Substitutions in a minibinder against a phage minor head protein

The target was the phage minor head protein from Escherichia coli, or possibly one domain of it.

Target sequence: ANGDAPGVVEQNIVNRMDVSRSYARSIAQTEITNTLREANRREVKEAQVTLGMDTIMLWQSALMKTTRVTHAARHGKYYTPEEIDEFYSEGANRRNCHCAQIPALVMDGKPVILEKTQERLDKQREAWQDTAHK

Starting minibinder: SRRMKKALLTLLKIVRDQYDVLSKEESDEDADKLVRILKDVMMKTFAKNGEPSLYEQSKAVFNKAKPHKDLPDLLKSLEDIIRNN

Folding the sequences together gives this model.
């Protein structure tokens, strides 16, 4: 999912922290995913400034059984890079988060997205929420 | 410039990622919208930065594109133009 193999990062953690390999793997995956998400947000912000274009980030949750309710609730919704940075700085939000934030171009104050696509994302979120409550 | 080129490569990545999300709906209208925005941003950027060769090469690629089928090929062609000049 990223540039560095999880096994390489995992071994470095095991060596430095004297922890089990399973725990080290979980930490390594979290750090790789966080690094890629942050790099993506920074890269998009630089392009936005350089080109004078508007962007926003579309949140896509993995919508797994283990997905936190507050993370799943963001699926199909839009956030600025700053709002995402703030979310991941709070509590344990960055830990084991499998969500993605996908850049979207903005035209006339609105994300460029087809109504059908937005409906699909909203339905996915709602379906997950219905299952999680049951 | 190198900063300009880096930013444009990021734009192409953004468009590619959006197309991947949108293509699940199989809408040619989405591809048209993305191409129009992409063309507007790129062509204005080349003009503002005094890049007539990049401008003309890109214009030729945009003029040949078929919105409904060519977006991935269009993005690749534009990427090659940017990287090779």
């Amino acid at each position: 999912a990223n540039g560095d193999a999880p096994g390489v990062v995992e071994q470095n953690i095991v060596n430095r922290m004297d922890v089990s390999r399973s725990y080290a793997r979980s930490i390594a995956q979290t750090e790789i995913t966080n690094t890629l998400r942050e790099a993506n947000r920074r890269e998009v912000k630089e392009a936005q400034v350089t080109l004078g274009m508007d962007t926003i980030m579309l949140w896509q949750s993995a919508l797994m059984k283990t997905t936190r309710v507050t993370h799943a609730a963001r699926h199909g919704k839009y956030y600025t890079p700053e709002e995402i940075d703030e979310f991941y700085s709070e509590g344990a939000n960055r830990r084991n988060c499998h969500c993605a934030q996908i850049p979207a171009l903005v035209m006339d104050g609105k994300p460029v997205i087809l109504e059908k696509t937005q409906e699909r994302l909203d339905k996915q979120r709602e379906a997950w929420q219905d299952t999680a409550h049951k | 410039s190198r900063r300009m080129k880096k930013a444009l490569l990021t734009l192409l990545k953004i468009v590619r990622d959006q197309y991947d999300v949108l293509s699940k709906e199989e809408s040619d209208e989405d591809a048209d919208k993305l191409v129009r925005i992409l063309k507007d941003v790129m062509m204005k950027t080349f003009a503002k930065n005094g890049e007539p060769s990049l401008y003309e090469q890109s214009k030729a690629v945009f003029n040949k594109a078929k919105p409904h089928k060519d977006l991935p090929d269009l993005l690749k062609s534009l990427e090659d133009i940017i990287r090779n000049n």

Every structure and every effect on binding described here was inferred by computation, and none was observed in an experiment.

The first candidate, V35A+I37S+A60E+L74V, outperformed the starting design in silico and became the running best. Of the four binder positions, only 37, in the second helix, had steady contact with the target. Its isoleucine had rested against target Leu105, Met107 and Val112, whereas serine merely grazed the last two. Elsewhere, binder Asp30 gained a salt bridge to target Lys116. Giving up hydrophobic contact does not explain an improvement, and no single substitution could take the credit.

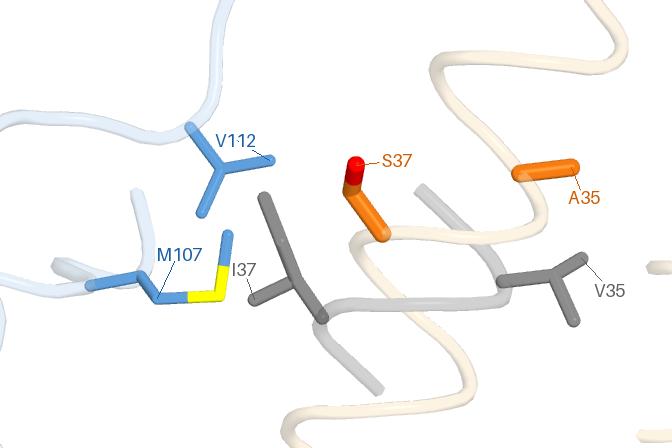
I37S and V35A near target Met107 and Val112, with the old binder laid onto the new pose, old side chains gray, new ones orange and target residues blue. Dashes in these pictures mark polar contacts in a single prediction; some don't hold up in repeat predictions, and the text doesn't count them.

Next came D40P+T45I+K66N, which was predicted to stabilize the complex and was carried forward into the running best. In the binder's second helix, Thr45 had touched target Leu51, and isoleucine reached Met53 as well. A fully nonpolar side chain plausibly suited those two hydrophobic neighbors. Binder positions 40 and 66 made no lasting contact before or after, although a proline within a helix could have acted by changing its shape.

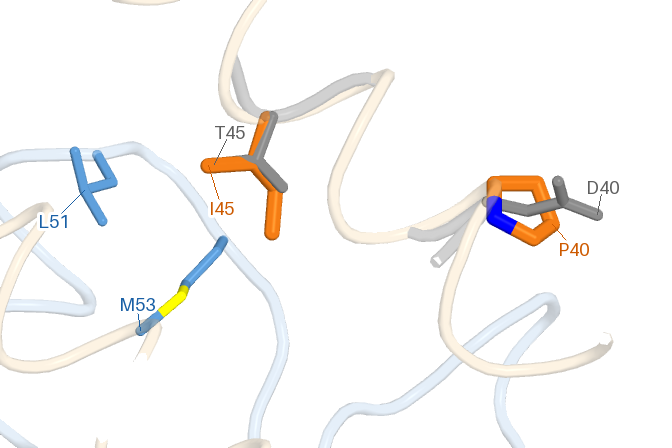
T45I and D40P, shown with target Leu51 and Met53.

K6R+E25K+S37N+I45V was predicted to be tolerated, with no gain, so the running best stayed. Binder Val45 still met target Leu51 and Met53, suggesting that a smaller branched side chain sufficed. Binder positions 6 and 25 lost their respective salt bridges to target Glu46 and Arg120, so neither bridge looked essential.

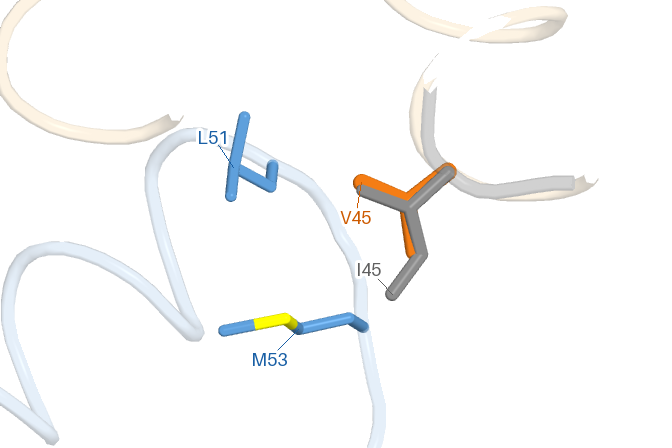
I45V beside target Leu51 and Met53.

With K6E+L11Y+Q18D+L22F, the design underperformed the running best by a wide margin in silico. Gln18, in the binder's first helix, had hydrogen-bonded to the backbone of target Leu105 and Val112. Aspartate, shorter and lacking an amide donor, kept neither bond. Binder Glu6 lost the bridge to target Glu46, and the pose shifted. Both new aromatic rings found hydrophobic partners, but apparently did not compensate.

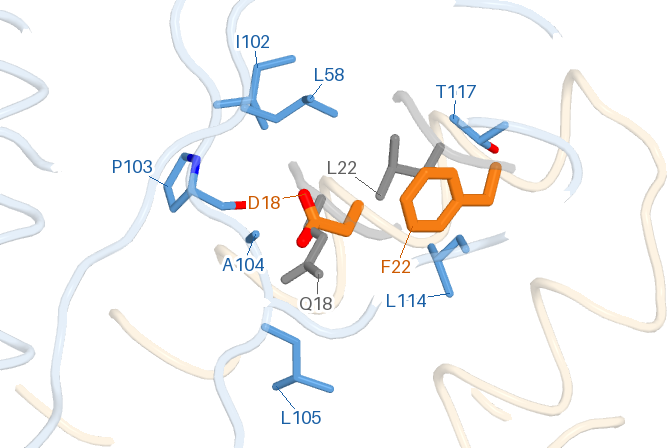
Q18D and L22F among target Leu58, Ile102, Pro103, Ala104, Leu105, Leu114 and Thr117.

R3K+K6E+L22F+D30N was predicted to be severely damaging. In the running best, binder Arg3 and Leu22 had touched target Thr50 and Ile113, while binder Lys6 and Asp30 paired with target Glu46 and Lys116. This candidate could not be placed reliably on the target, leaving no new contacts to interpret. It shared K6E and L22F with the previous one, which cast suspicion on both without separating them.

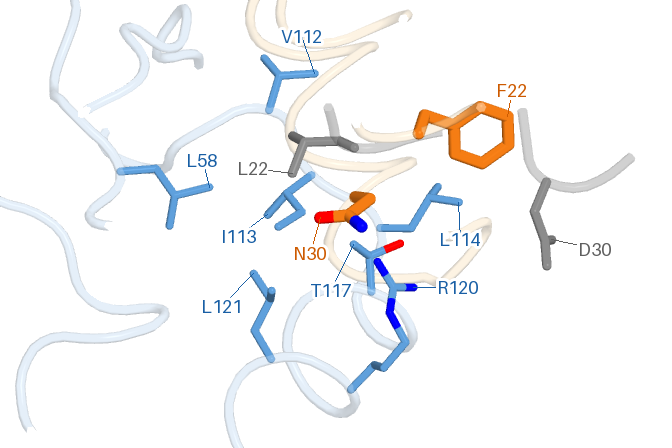
L22F and D30N laid onto the earlier design's pose, near target residues including Val112, Ile113, Leu114 and Thr117.

The candidate L8M+Q18R+E26D+S37I was predicted to destabilize the complex greatly. Binder Arg18 kept the hydrogen bond to the backbone of target Val112 but lost the one to Leu105. In the binder's loop, the shorter Asp26 gave up glutamate's links to target Thr117 and Arg120. Restoring binder Ile37 added packing against target Val112 without rescuing the design. Two poor results had now involved binder Gln18, hinting that its paired bonds mattered.

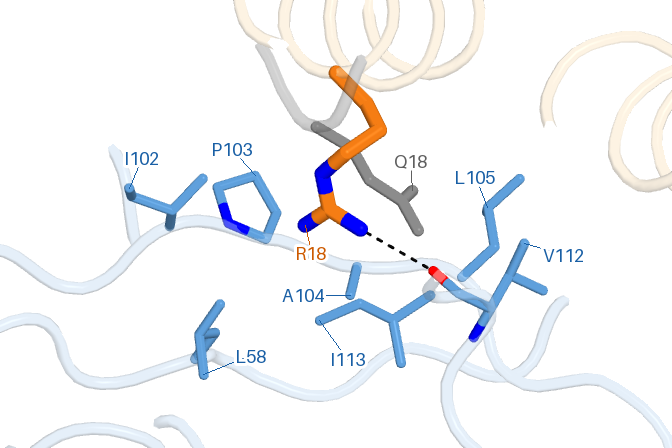
Q18R with nearby target residues, including Ala104, Leu105 and Val112.

M4Q+D17I+V41F underperformed in silico. Binder Ile17 gained contact with target Leu36, Ile102 and Pro103, and binder Phe41 added target Met53 to valine's partners, Leu105 and Met107. However, binder Gln4 only brushed target Thr50, where methionine had packed, and binder Val15 lost target Leu105. Extra bulk in one place may have loosened the fit in another.

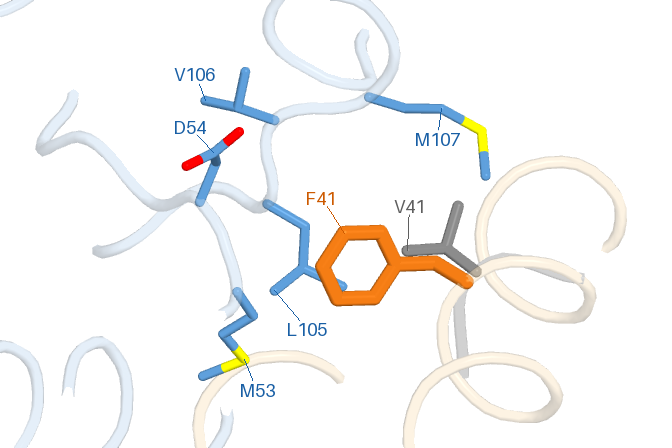
V41F near target Met53, Leu105 and Met107, with the old binder laid onto the new pose.

A7E+L8F+L22A+M42Y came out level with the running best in silico and was not kept. In the binder's first helix, Glu7 preserved alanine's contacts with target Ala47, Thr50 and Leu51, despite approaching the like charge of Glu46. Binder Phe8 lay against target Leu51, as leucine had. Binder Ala22 no longer reached target Ile113, suggesting that this contact was dispensable, and the bridge from binder Lys13 to target Glu43 also disappeared.

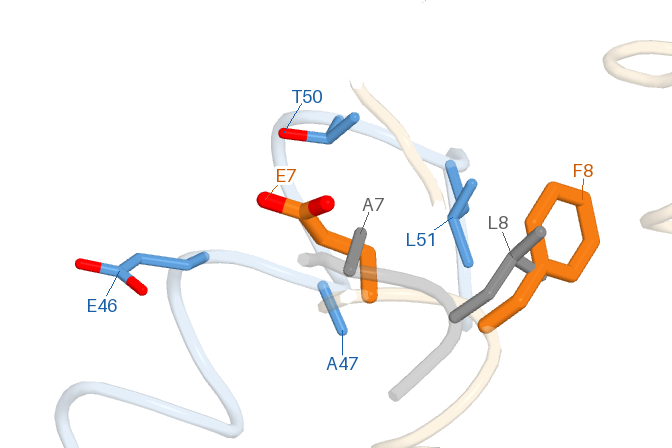
A7E and L8F facing target Glu46, Ala47, Thr50 and Leu51.

The combination A7E+E26R+K48H was predicted to be damaging. Reversing the charge at binder position 26 removed a hydrogen bond to target Thr117 and a salt bridge to Arg120. Binder His48 lost lysine's hydrogen bond to the backbone of target Gly52. Since A7E had been tolerated in other company, these two substitutions seemed the likelier causes.

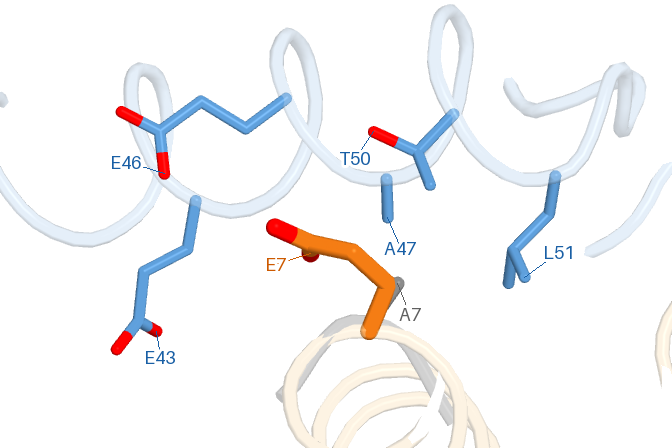
A7E amid target Glu43, Glu46, Ala47, Thr50 and Leu51.

For E26I+S53E+S58A+H68G, the predicted stability of the complex was essentially unchanged. Binder Ile26 only skimmed target Leu114 and Thr117, and the other three positions had no steady target partner. Glutamate's polar contacts at position 26 thus appeared expendable. If arginine had hurt there, the reason may have been its positive charge near target Lys116 and Arg120.

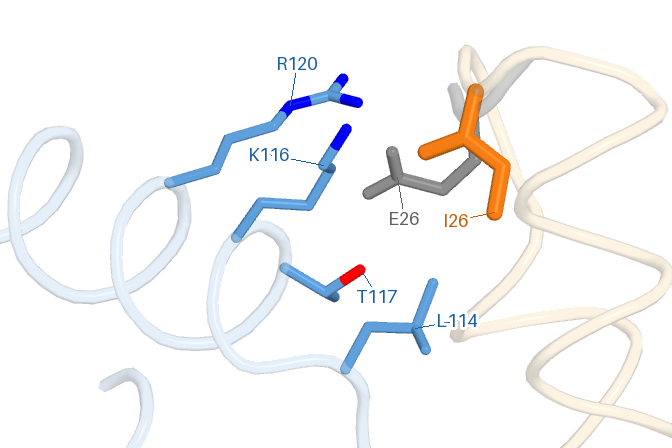
E26I near target Leu114, Lys116, Thr117 and Arg120.

M4Y+I14V+L22Y, all in the binder's first helix, was predicted to destabilize the complex. Each position kept its partners, including target Pro103 and Leu105 for binder Val14, and binder Tyr22 added target Leu58. Yet in the second helix, binder Asp30, Leu34 and Lys48 each lost a contact. A ring at position 22 may have disturbed the fit, consistent with both phenylalanine candidates, though the other substitutions could have contributed.

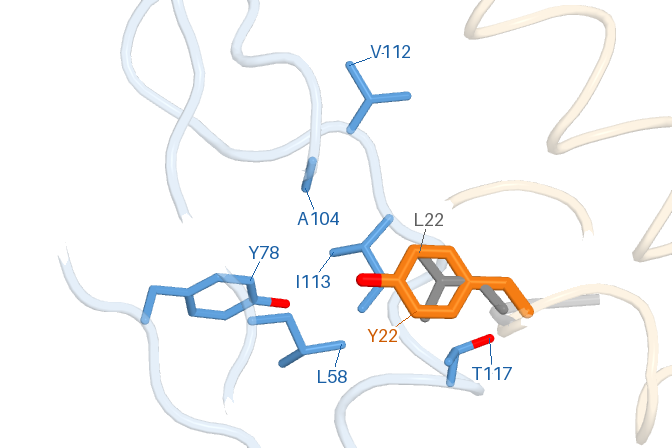
L22Y with surrounding target residues, including Leu58 and Ile113.

R2Q+S37K+N63G+P72K was predicted to be tolerated but offered no advantage. Binder Ser37 had scarcely met target Val112, whereas lysine's long chain lay against target Leu114. The other positions stayed out of steady contact. Serine, asparagine and lysine had all been accommodated at 37, suggesting a permissive site for polar side chains.

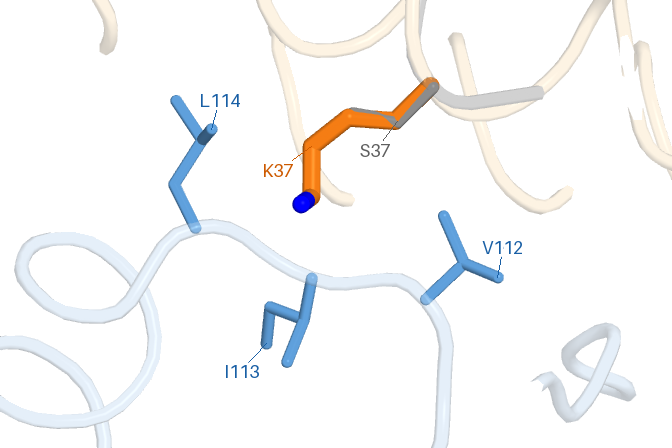
S37K alongside target Val112, Ile113 and Leu114.

T10S+V41Y+I45G underperformed badly in silico. Glycine at binder position 45 removed the side chain that had covered target Leu51 and Met53, and glycine also tends to weaken helices. Binder Ser10 retained little of threonine's contact with target Glu43 and Ala47. Binder Tyr41 gained a hydrogen bond to the backbone of target Val106, but, as with phenylalanine there, binder Val15 lost target Leu105.

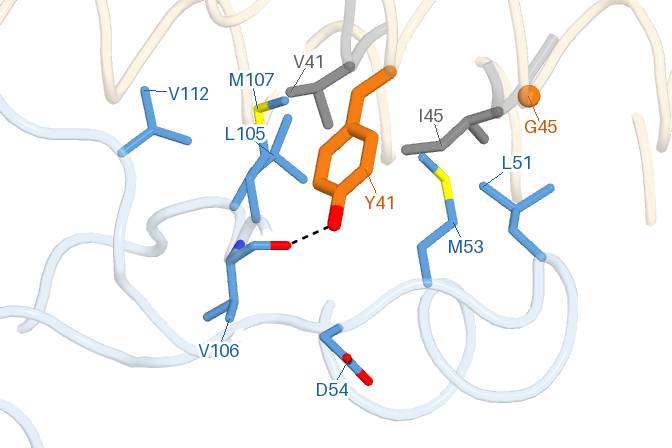
V41Y and I45G near target Leu51, Met53, Leu105, Val106 and Met107.

V21A+L34I+I45A was likewise predicted to be highly damaging. Binder Ala21 still touched target Ile102, and binder position 34 switched from target Val112 to Leu114. Binder Ala45 lost target Leu51 and hardly reached Met53. Because alanine favors helices, lost hydrophobic packing offered a better common explanation for these two candidates than helix weakening, although position 45 was never changed alone.

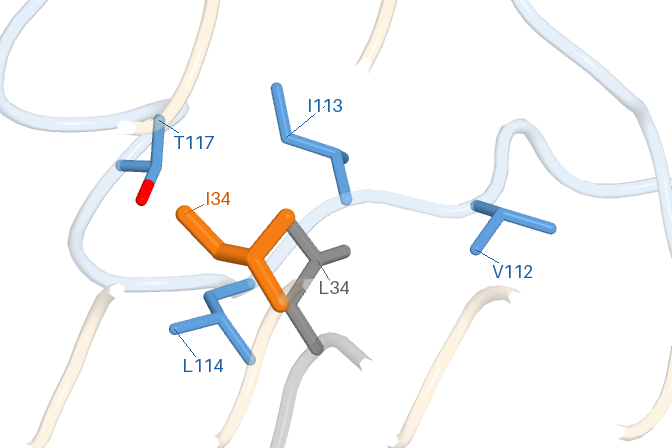
L34I beside target Val112, Ile113, Leu114 and Thr117.

The candidate K6R+V15A+D17T+E26V roughly matched the running best in silico without replacing it. Binder Thr17 settled against target Ile102, which aspartate had only grazed, while binder Ala15 drew back from target Leu105. The salt bridges from binder positions 6 and 26 vanished, again with no evident net cost.

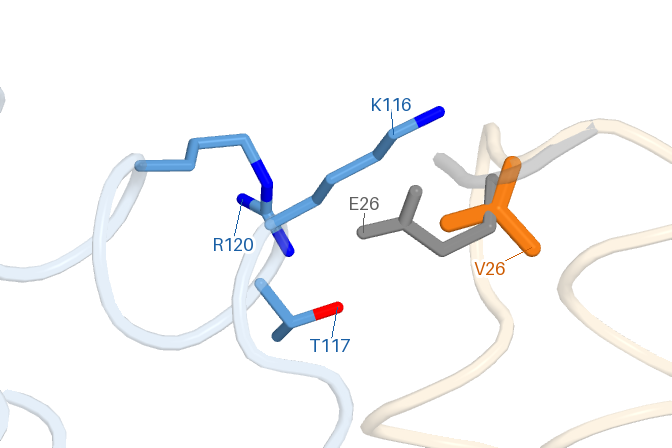
E26V next to target Lys116, Thr117 and Arg120.

K13E+D17H+E25L+L38M was predicted to destabilize the complex. Binder Glu13 lost lysine's salt bridge to target Glu43. That bridge had been lost harmlessly before, so any penalty here may have come from the added negative charge. Binder Leu25 traded its predecessor's salt bridge for packing on target Thr117, Arg120 and Leu121, and binder His17 met target Ile102 and Pro103. Binder Met38 contacted target Leu105 instead of Val112, which binder Leu34 also left, offering another possible cause.

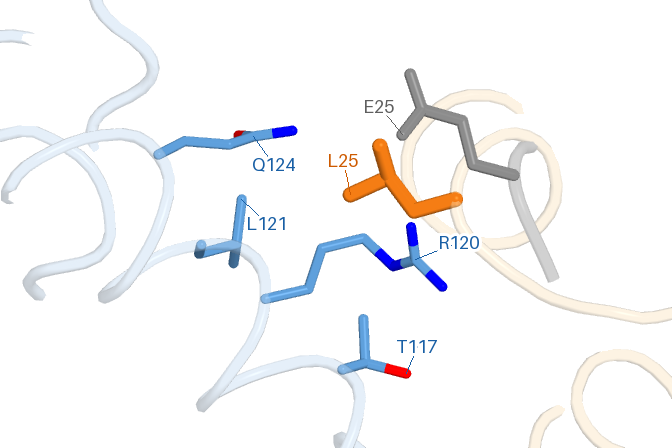
E25L with target Thr117, Arg120, Leu121 and Gln124.

K6S+D17N+A65P+I81M was predicted to be neutral and was not adopted. Binder Ser6 gave up the bridge to target Glu46, binder Asn17 remained in glancing contact with target Ile102, and the other two positions had no steady target contact. Position 6 therefore did not seem to need a positive charge.

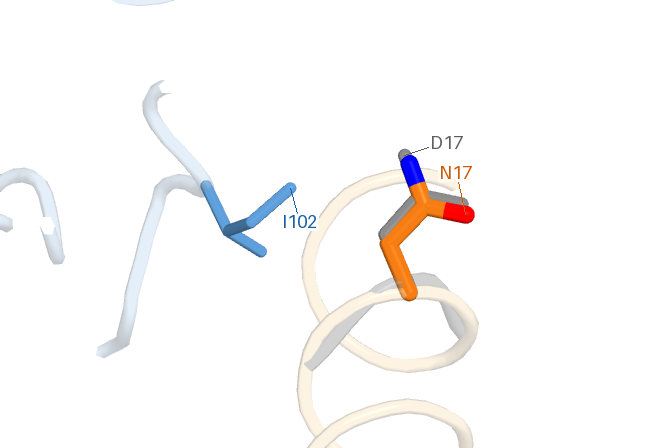
D17N beside target Ile102.

The best design overall was the second candidate, carrying V35A+I37S+D40P+T45I+A60E+K66N+L74V. It outperformed the starting design in silico, and its interface was predicted with confidence.

Final sequence: SRRMKKALLTLLKIVRDQYDVLSKEESDEDADKLARSLKPVMMKIFAKNGEPSLYEQSKEVFNKANPHKDLPDVLKSLEDIIRNN

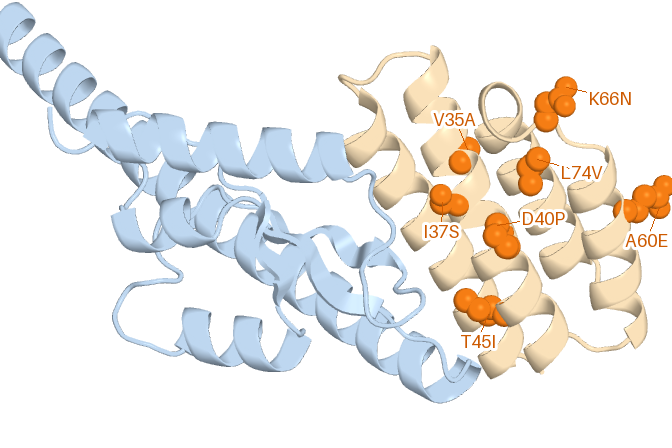
The whole final complex, with the target pale blue, the binder pale orange and side chains that differ from the start as orange spheres.

So what did this target want from a binder? The predictions favored a hydrophobic face built from two helices, with binder Ala7 and Leu8 against target Leu51, binder Leu11, Ile14, Val15 and Val41 around target Leu105, and binder Leu34 and Leu38 on target Val112. The clearest preferences, all inferred from grouped substitutions, were isoleucine or valine at binder position 45, covering target Leu51 and Met53, and glutamine at binder position 18, bonding twice to the target backbone. Individual salt bridges from binder positions 6, 13, 25 and 26 seemed less important, and position 37 accepted several polar residues.

On the binder, the predictions argued against glycine or alanine at 45, charged replacements at 18, and aromatic rings at 22 or 41. More tentatively, they disfavored glutamate at 6 or 13, near the target's acidic Glu46 and Glu43, and arginine at 26, near its basic Lys116 and Arg120.